The target, a putative acyl carrier protein from Actinomycetes: MTTTSGRPDPTGTTPTADEVAGELLGFLEDRTKTTWERDQDLFAVGGMSSLFAMQLVVHLEKTYGIVISGADLMLDNFRTVDAMVRLVGRLAAPGEATGHAGG

The starting binder, a nanobody (VHH): EVQLVESGGGLVQPGGSLTLSCAASGFTFSTSVMAWYRQAPGKKRELVAGIDENGDTVYMDSVKGRFTISRDNAKNSVYLQMNSLRAEDTAVYYCARFNIYPDTGYLELHWGQGTLVTVSS

Computed backbone of the complex, before any changes:
Amino acid sequence: MTTTSGRPDPTGTTPTADEVAGELLGFLEDRTKTTWERDQDLFAVGGMSSLFAMQLVVHLEKTYGIVISGADLMLDNFRTVDAMVRLVGRLAAPGEATGHAGG
Amino acid sequence: EVQLVESGGGLVQPGGSLTLSCAASGFTFSTSVMAWYRQAPGKKRELVAGIDENGDTVYMDSVKGRFTISRDNAKNSVYLQMNSLRAEDTAVYYCARFNIYPDTGYLELHWGQGTLVTVSS
């Protein structure tokens, strides 16, 4: 039984992809009163607004303790739950935040 | 050219209030999504609040109930009313224009120069 505090206390690591997906699907259902699929385009015709994109940014930053800025502010990163799962996995990883990737 | 000019920053005591203003030009203001971001010393920039063309708003949790974003389309201006200020609200505050173009997947984000808010006794 998950009582939400908004941040799972990881055993020293990033939450799993399934945990992130489930949290995001719950967030979407709560805000839209609609059930969504993980690969469904949130910004397709008749989809979400720019304001909702801001809500997603705020939600992801708060829930996973990450900062989304610069090149990460791309619609492709928010277009589906699966895309956001990948974004969270990349930005929440402790070693990845220090920018090792060659440059 | 897009121009966003913030004003109203300054030194304020904890528990105090401050109103930030942003004068916008160089784009169609009434149909734009506007936002306030902030950057504390040594930290990355974070979204504080947003407002769309219909006046619908979003807030980060730590400011909800204390900050209010508003817009005045006649003056091409967006405002941030900050009440019950805390030391952790100390930051440079940036006005931003945030637009999404779903057809192309393009995001557009423009920044102002920032205005410093210091919350200290």

The site on the target comprises helix residues S50, L51, A53, M54, Q55, V57, V58, L75 and F78, and loop residues F43, M48, G65, L73 and M74. Numbering runs sequentially along each chain, without an antibody scheme.

Every structure and binding effect described here is predicted by computation, not measured. Each trial alters the working design, the best so far, and is compared with it.

## Trial 1: V33D and P102M

What do V33D in the binder's CDR1 and P102M in its CDR3 do?

Prediction: Computed binding goes down, and neither is kept. Binder V33 rests against target S50 and M54, while P102 has no lasting contact. The variant cannot be placed reliably, so a penalty for burying aspartate's charge is only a possibility.

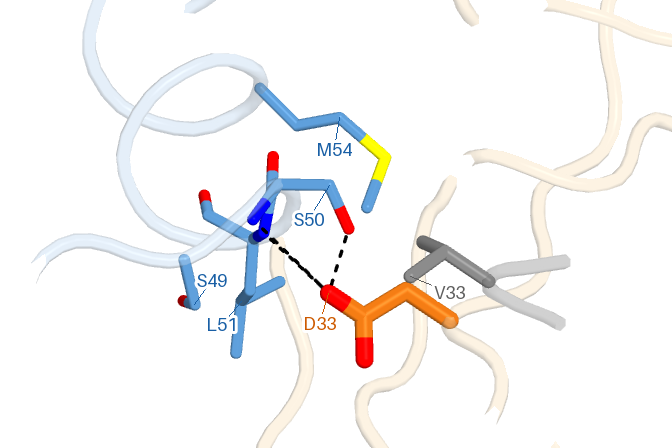
V33D, with the old side chain in gray, the new one in orange, and target S49, S50, L51 and M54 in blue. Throughout, dashed lines are the polar contacts of just the one model drawn; the text counts only contacts that most of the models share.

## Trial 2: I100V and Y106I

How does the binder respond to I100V and Y106I in CDR3?

Prediction: Computed binding holds about level, and the working design stays. The shorter V100 still meets target S50, adding a backbone hydrogen bond to it and contact with L75. Neither residue at binder position 106 engages steadily. Binder P102 and L109 gain contacts with target R79 and L73 respectively, to no evident benefit.

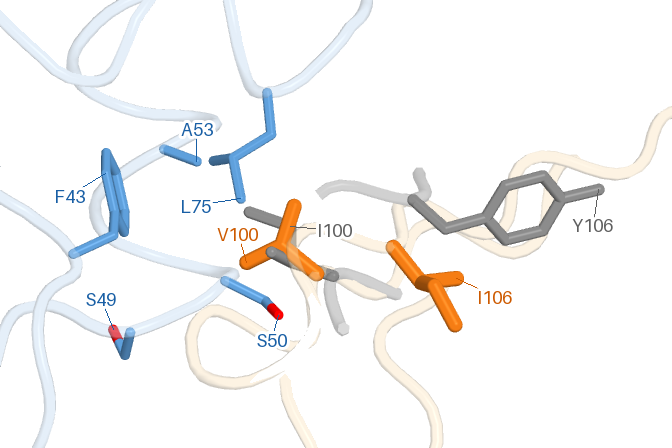
I100V and Y106I, with target F43, S50, A53 and L75.

## Trial 3: D52M

What follows from D52M in CDR2?

Prediction: The modelled interaction gets much weaker, so D52 stays. This aspartate only grazes target L51, and the variant has no trustworthy pose. So slight a contact does not explain the loss.

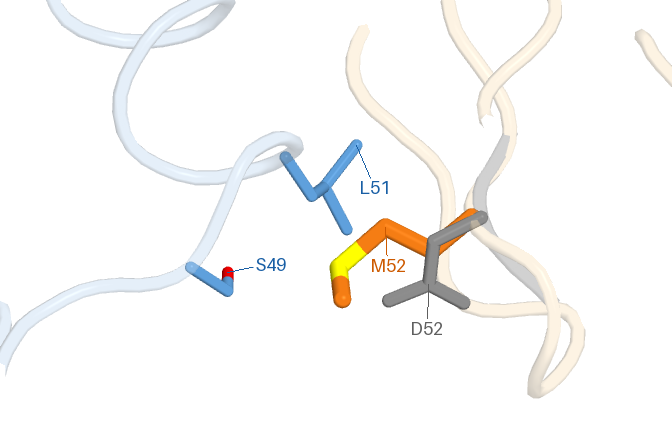
D52M laid onto the earlier design's pose, with target S49 and L51.

## Trial 4: P102R and L107M

What happens when CDR3 takes P102R and L107M?

Prediction: Computed binding goes up, and both enter the working design. M107 keeps leucine's contacts with target L73, M74 and L75 and also reaches F78, perhaps because its flexible chain fits further into this hydrophobic patch. R102 brushes target F43 and M48, where proline has no steady partner. Either replacement could be responsible.

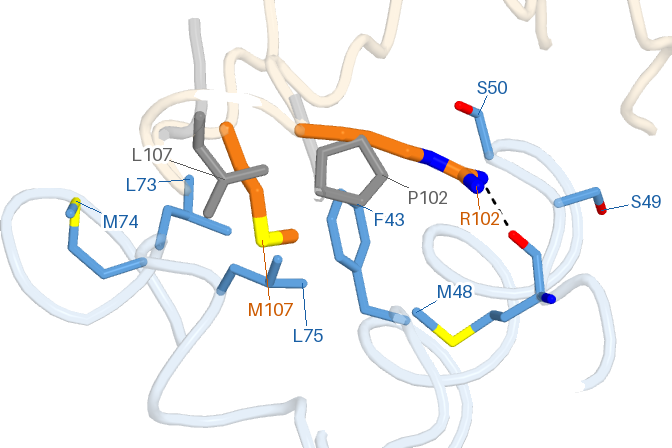
L107M and P102R, with target F43, M48, L73, M74 and L75.

## Trial 5: L109Y

How does L109Y in CDR3 fare?

Prediction: The modelled interaction gets much stronger, and Y109 is carried forward. Leucine only skims target L73, whereas tyrosine lies against target M54. Aromatic rings pair well with methionine's sulfur, and this one probably helps enclose a side chain already bordered by binder V33, A35, L47 and F98.

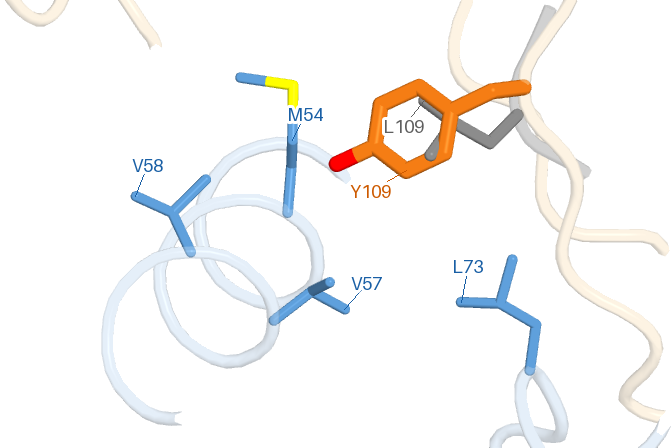
L109Y, with target M54, V57, V58 and L73.

## Trial 6: G105Y

What is the effect of G105Y in CDR3?

Prediction: Computed binding falls, and glycine remains. The backbone hydrogen bond between binder position 105 and target L75 survives, and tyrosine adds packing against L75. These contacts do not account for the decline; the loop may need glycine's conformational freedom.

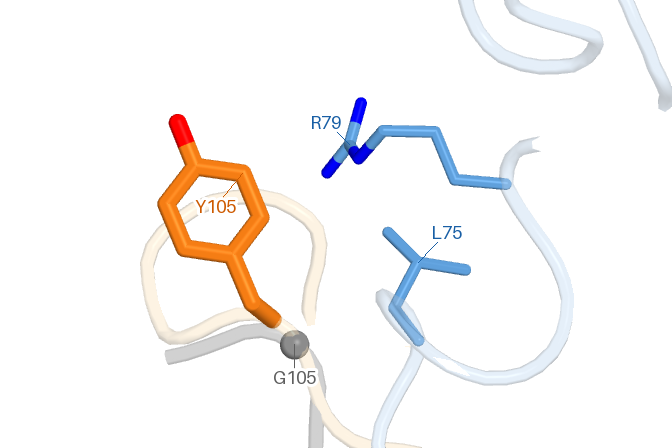
G105Y, with target L75 and R79.

## Trial 7: F98Q

What does F98Q in CDR3 do?

Prediction: Computed binding drops steeply, so F98 stays. Its ring covers target A53 and M54, while glutamine meets only M54 and probably suits this nonpolar surface poorly. The binder shifts, and its V33, L47 and Y106 lose target L51, V58 and M74 respectively. New contacts, including a salt bridge from binder D61 to target K62, do not compensate.

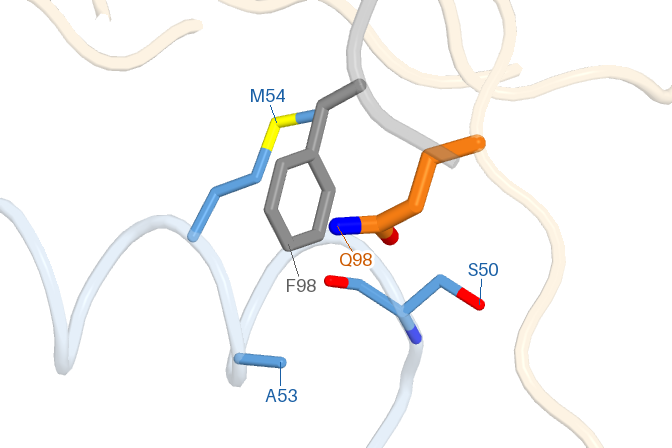
F98Q, with target S50, A53 and M54.

## Trial 8: M107F and Y109F

What comes of pairing M107F with Y109F in CDR3?

Prediction: The modelled interaction gets weaker, and both are set aside. F107 gains target F43, A53 and V57 but gives up M74. F109 keeps target M54 and adds V57 and L73, while binder I100 trades target L75 for A53. Wider contact need not mean better fit: the rigid ring at 107 or the missing hydroxyl at 109 could be the cost.

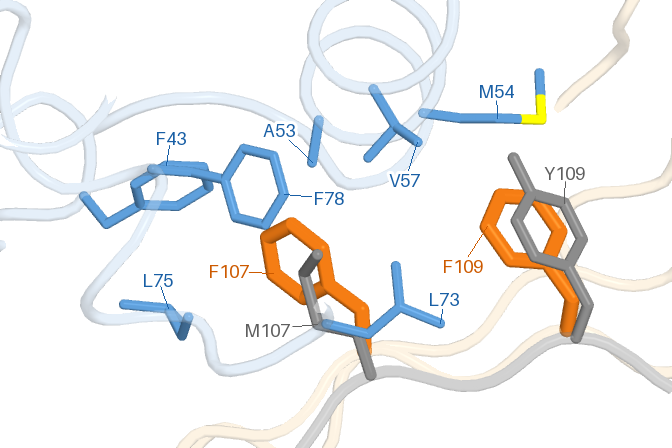
M107F and Y109F, with target F43, A53, M54, V57, L73 and F78.

## Trial 9: G50W

How does G50W in the binder's CDR2 turn out?

Prediction: Computed binding goes far down, and glycine is retained. It lies at the edge of contact with target L51 and M54. Tryptophan presses against both and Q55, and binder K44 gains target G65, but binder A35 and L47 lose M54. The large ring likely crowds the space that receives this methionine.

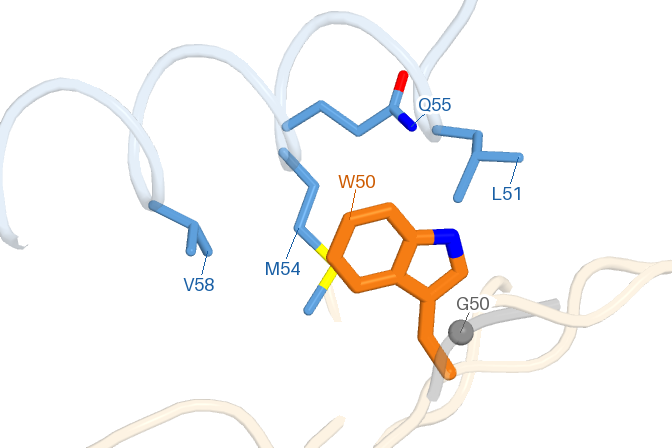
G50W, with target L51, M54, Q55 and V58.

## Trial 10: V33D and M107I

What if V33D in CDR1 accompanies M107I in CDR3?

Prediction: A much weaker modelled interaction results, and neither is adopted. D33 exchanges valine's packing against target S50, L51 and M54 for a hydrogen bond to S50. I107 loses target F78 and the backbone hydrogen bond that M107 makes with target L73. The pose moves, parting binder Y109 from target M54. Both replacements plausibly erode the hydrophobic fit.

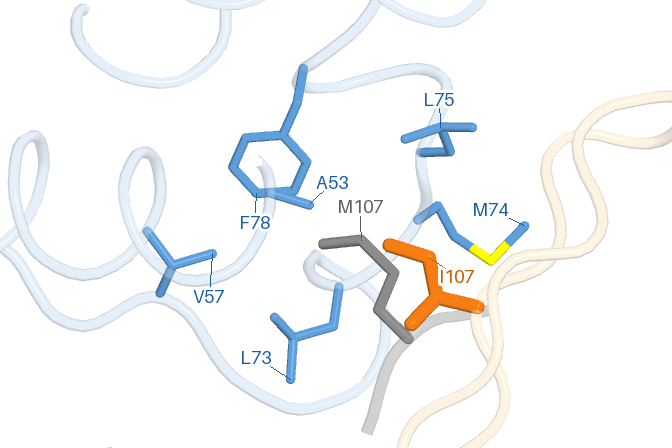
M107I, with target L73, M74, L75 and F78.

## Trial 11: V33Q and T57K

Where do V33Q in CDR1 and T57K in CDR2 lead?

Prediction: Computed binding falls sharply, leaving the working design unchanged. Q33 keeps target S50 and hydrogen-bonds to the backbone of L51, but lacks valine's packing against L51 and M54. K57, like threonine, hardly reaches target L51. Lost nonpolar contact at 33 seems the likelier cause, though it is not isolated.

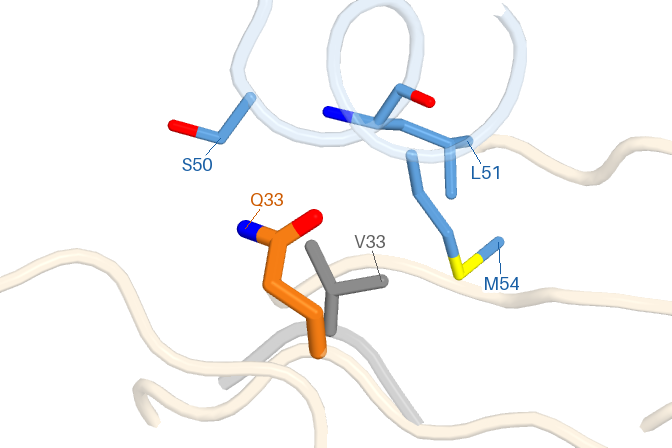
V33Q, with target S50, L51 and M54.

## Trial 12: R102W and Y106I

How do R102W and Y106I in CDR3 perform?

Prediction: The modelled interaction gets stronger, and both join the working design. Arginine makes only glancing contacts, whereas W102 settles against target F43, S50 and L75. I106 touches target M74, as tyrosine does. A broad ring covering hydrophobic surface may explain the gain, but the two replacements are not separated here.

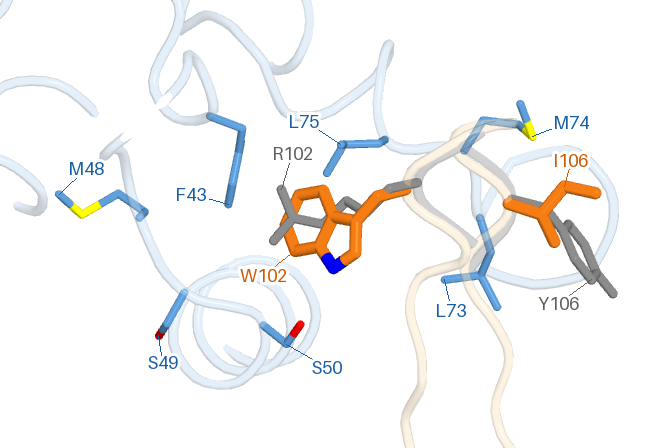
R102W and Y106I, with target F43, S50, M74 and L75.

## Trial 13: T104I and G105V

What do the CDR3 neighbors T104I and G105V bring?

Prediction: Computed binding goes down, and the pair is dropped. I104 loses threonine's faint contact with target M74, while V105 preserves the backbone hydrogen bond to target L75. Binder I106 and M107 both come away from M74, suggesting that the loop sits differently.

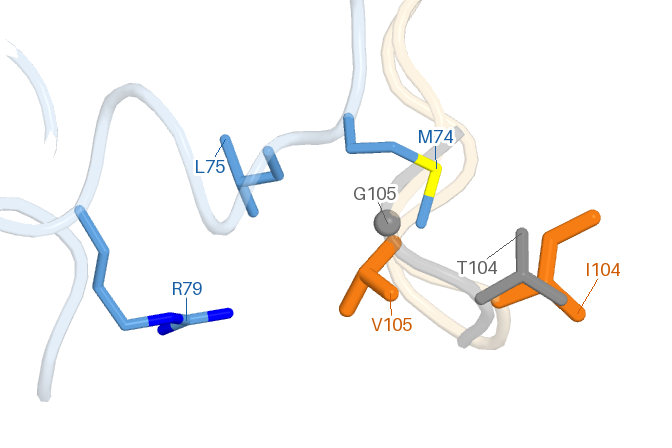
G105V and T104I, with target M74, L75 and R79.

## Trial 14: F98Y and G105F

What happens with F98Y and G105F in CDR3?

Prediction: The modelled interaction weakens greatly, so neither is kept. Y98 retains target A53 and M54 and adds S50. F105 keeps the backbone bond to target L75 and leans on L75 and R79. The added contacts leave the loss unexplained; burying a hydroxyl or restricting the loop might contribute.

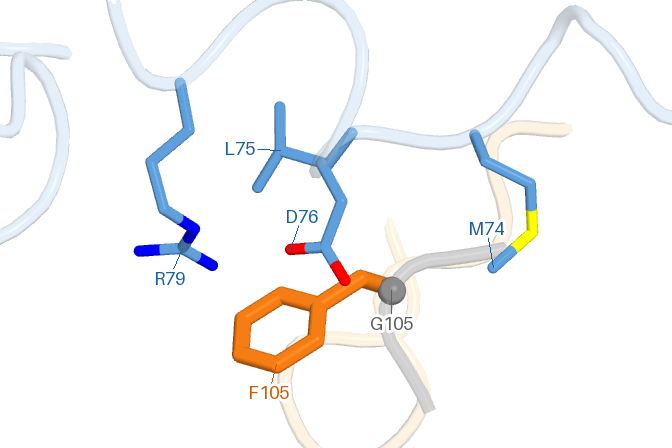
G105F, with target M74, L75, D76 and R79.

## Trial 15: G55L and I100V

What results from G55L in CDR2 with I100V in CDR3?

Prediction: Computed binding is essentially unchanged, and the working design stands. Binder position 55 has no persistent contact either way. V100 meets target S50 and L75 just as isoleucine does, and binder W102 picks up target S49. Isoleucine's extra carbon appears dispensable.

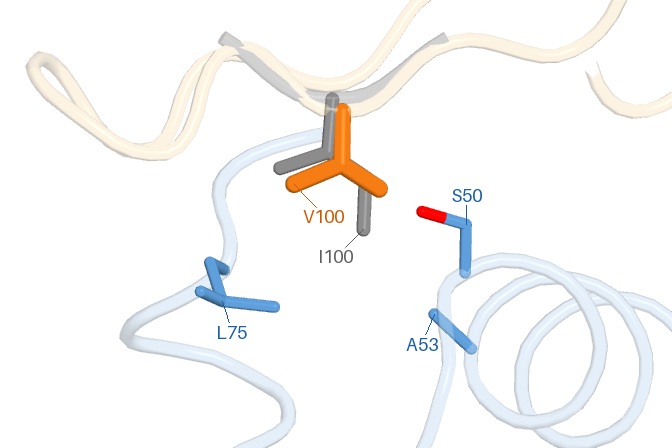
I100V, with target S50, A53 and L75.

## Trial 16: V33I and F98Y

How does V33I in CDR1 combine with F98Y in CDR3?

Prediction: Computed binding goes down a long way, and both are discarded. I33 loses target M54, and Y98 exchanges target A53 for S50. Binder A35 also loses M54 and I100 loses target L75, although Y109 gains target L73. Even modest added bulk may disturb the fit around M54, with each replacement's share unknown.

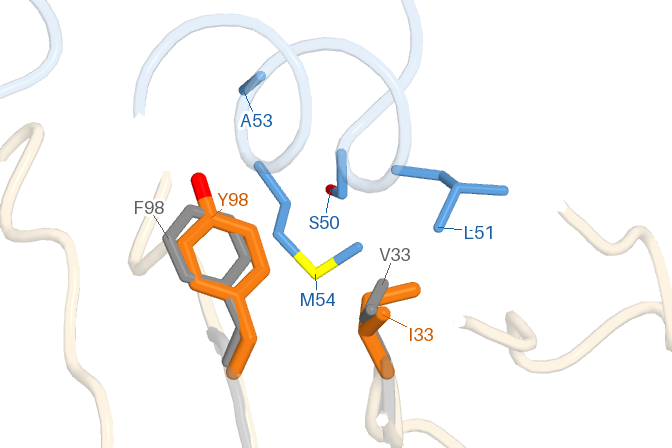
V33I and F98Y, with target S50, L51, A53 and M54.

## Trial 17: F98L

What does F98L in CDR3 change?

Prediction: The modelled interaction gets weaker, and F98 remains. Leucine holds target M54 but misses A53, while binder Y109 gains target L73. Glutamine also misses A53 and costs more in an earlier working design, suggesting that both nonpolar character and the ring's reach matter.

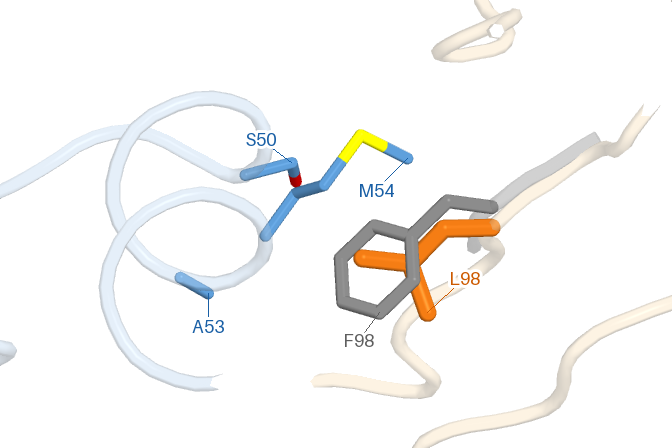
F98L, with target S50, A53 and M54.

## The resulting design

The best design overall: EVQLVESGGGLVQPGGSLTLSCAASGFTFSTSVMAWYRQAPGKKRELVAGIDENGDTVYMDSVKGRFTISRDNAKNSVYLQMNSLRAEDTAVYYCARFNIYWDTGIMEYHWGQGTLVTVSS

It differs from the start by P102W, Y106I, L107M and L109Y, all in CDR3, and its computed binding is far stronger, with a confidently modelled interface.

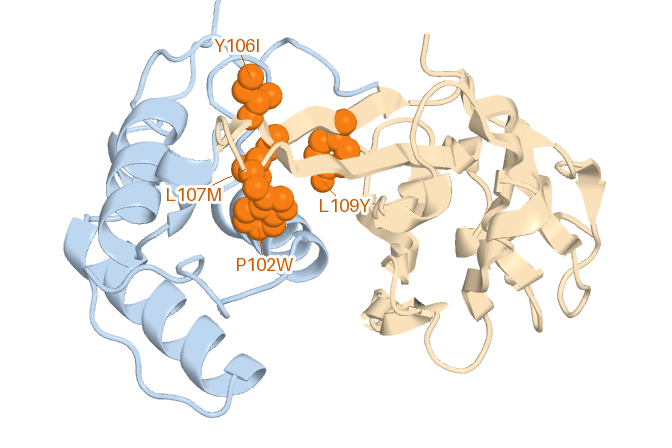
The whole final complex, with the target pale blue, the binder pale orange and side chains that differ from the start as orange spheres.

## What does this target want from a binder?

The predictions favor a close, largely nonpolar enclosure for target M54, formed by binder V33, A35, L47, F98 and Y109. Single replacements give the clearest support to phenylalanine at 98, tyrosine over leucine at 109, glycine at 50 and aspartate at 52. Nearby, binder D52 and V58 meet target L51, while framework Y37 and L47 meet the target's V58.

In CDR3, they favor flexible methionine at 107 against target L73, M74, L75 and F78, and tryptophan at 102 against target F43, S50 and L75, alongside I106, although these come from paired replacements. Binder G105 and M107 form backbone hydrogen bonds to target L75 and L73 respectively, and position 100 appears to accept isoleucine or valine.

The predictions disfavor bulk at binder position 50, larger residues in place of G105, and the tested variants carrying polar or larger residues at 33 or tyrosine at 98. Extra contacts alone do not ensure stronger computed binding, especially when existing contacts with target M54 or M74 are lost.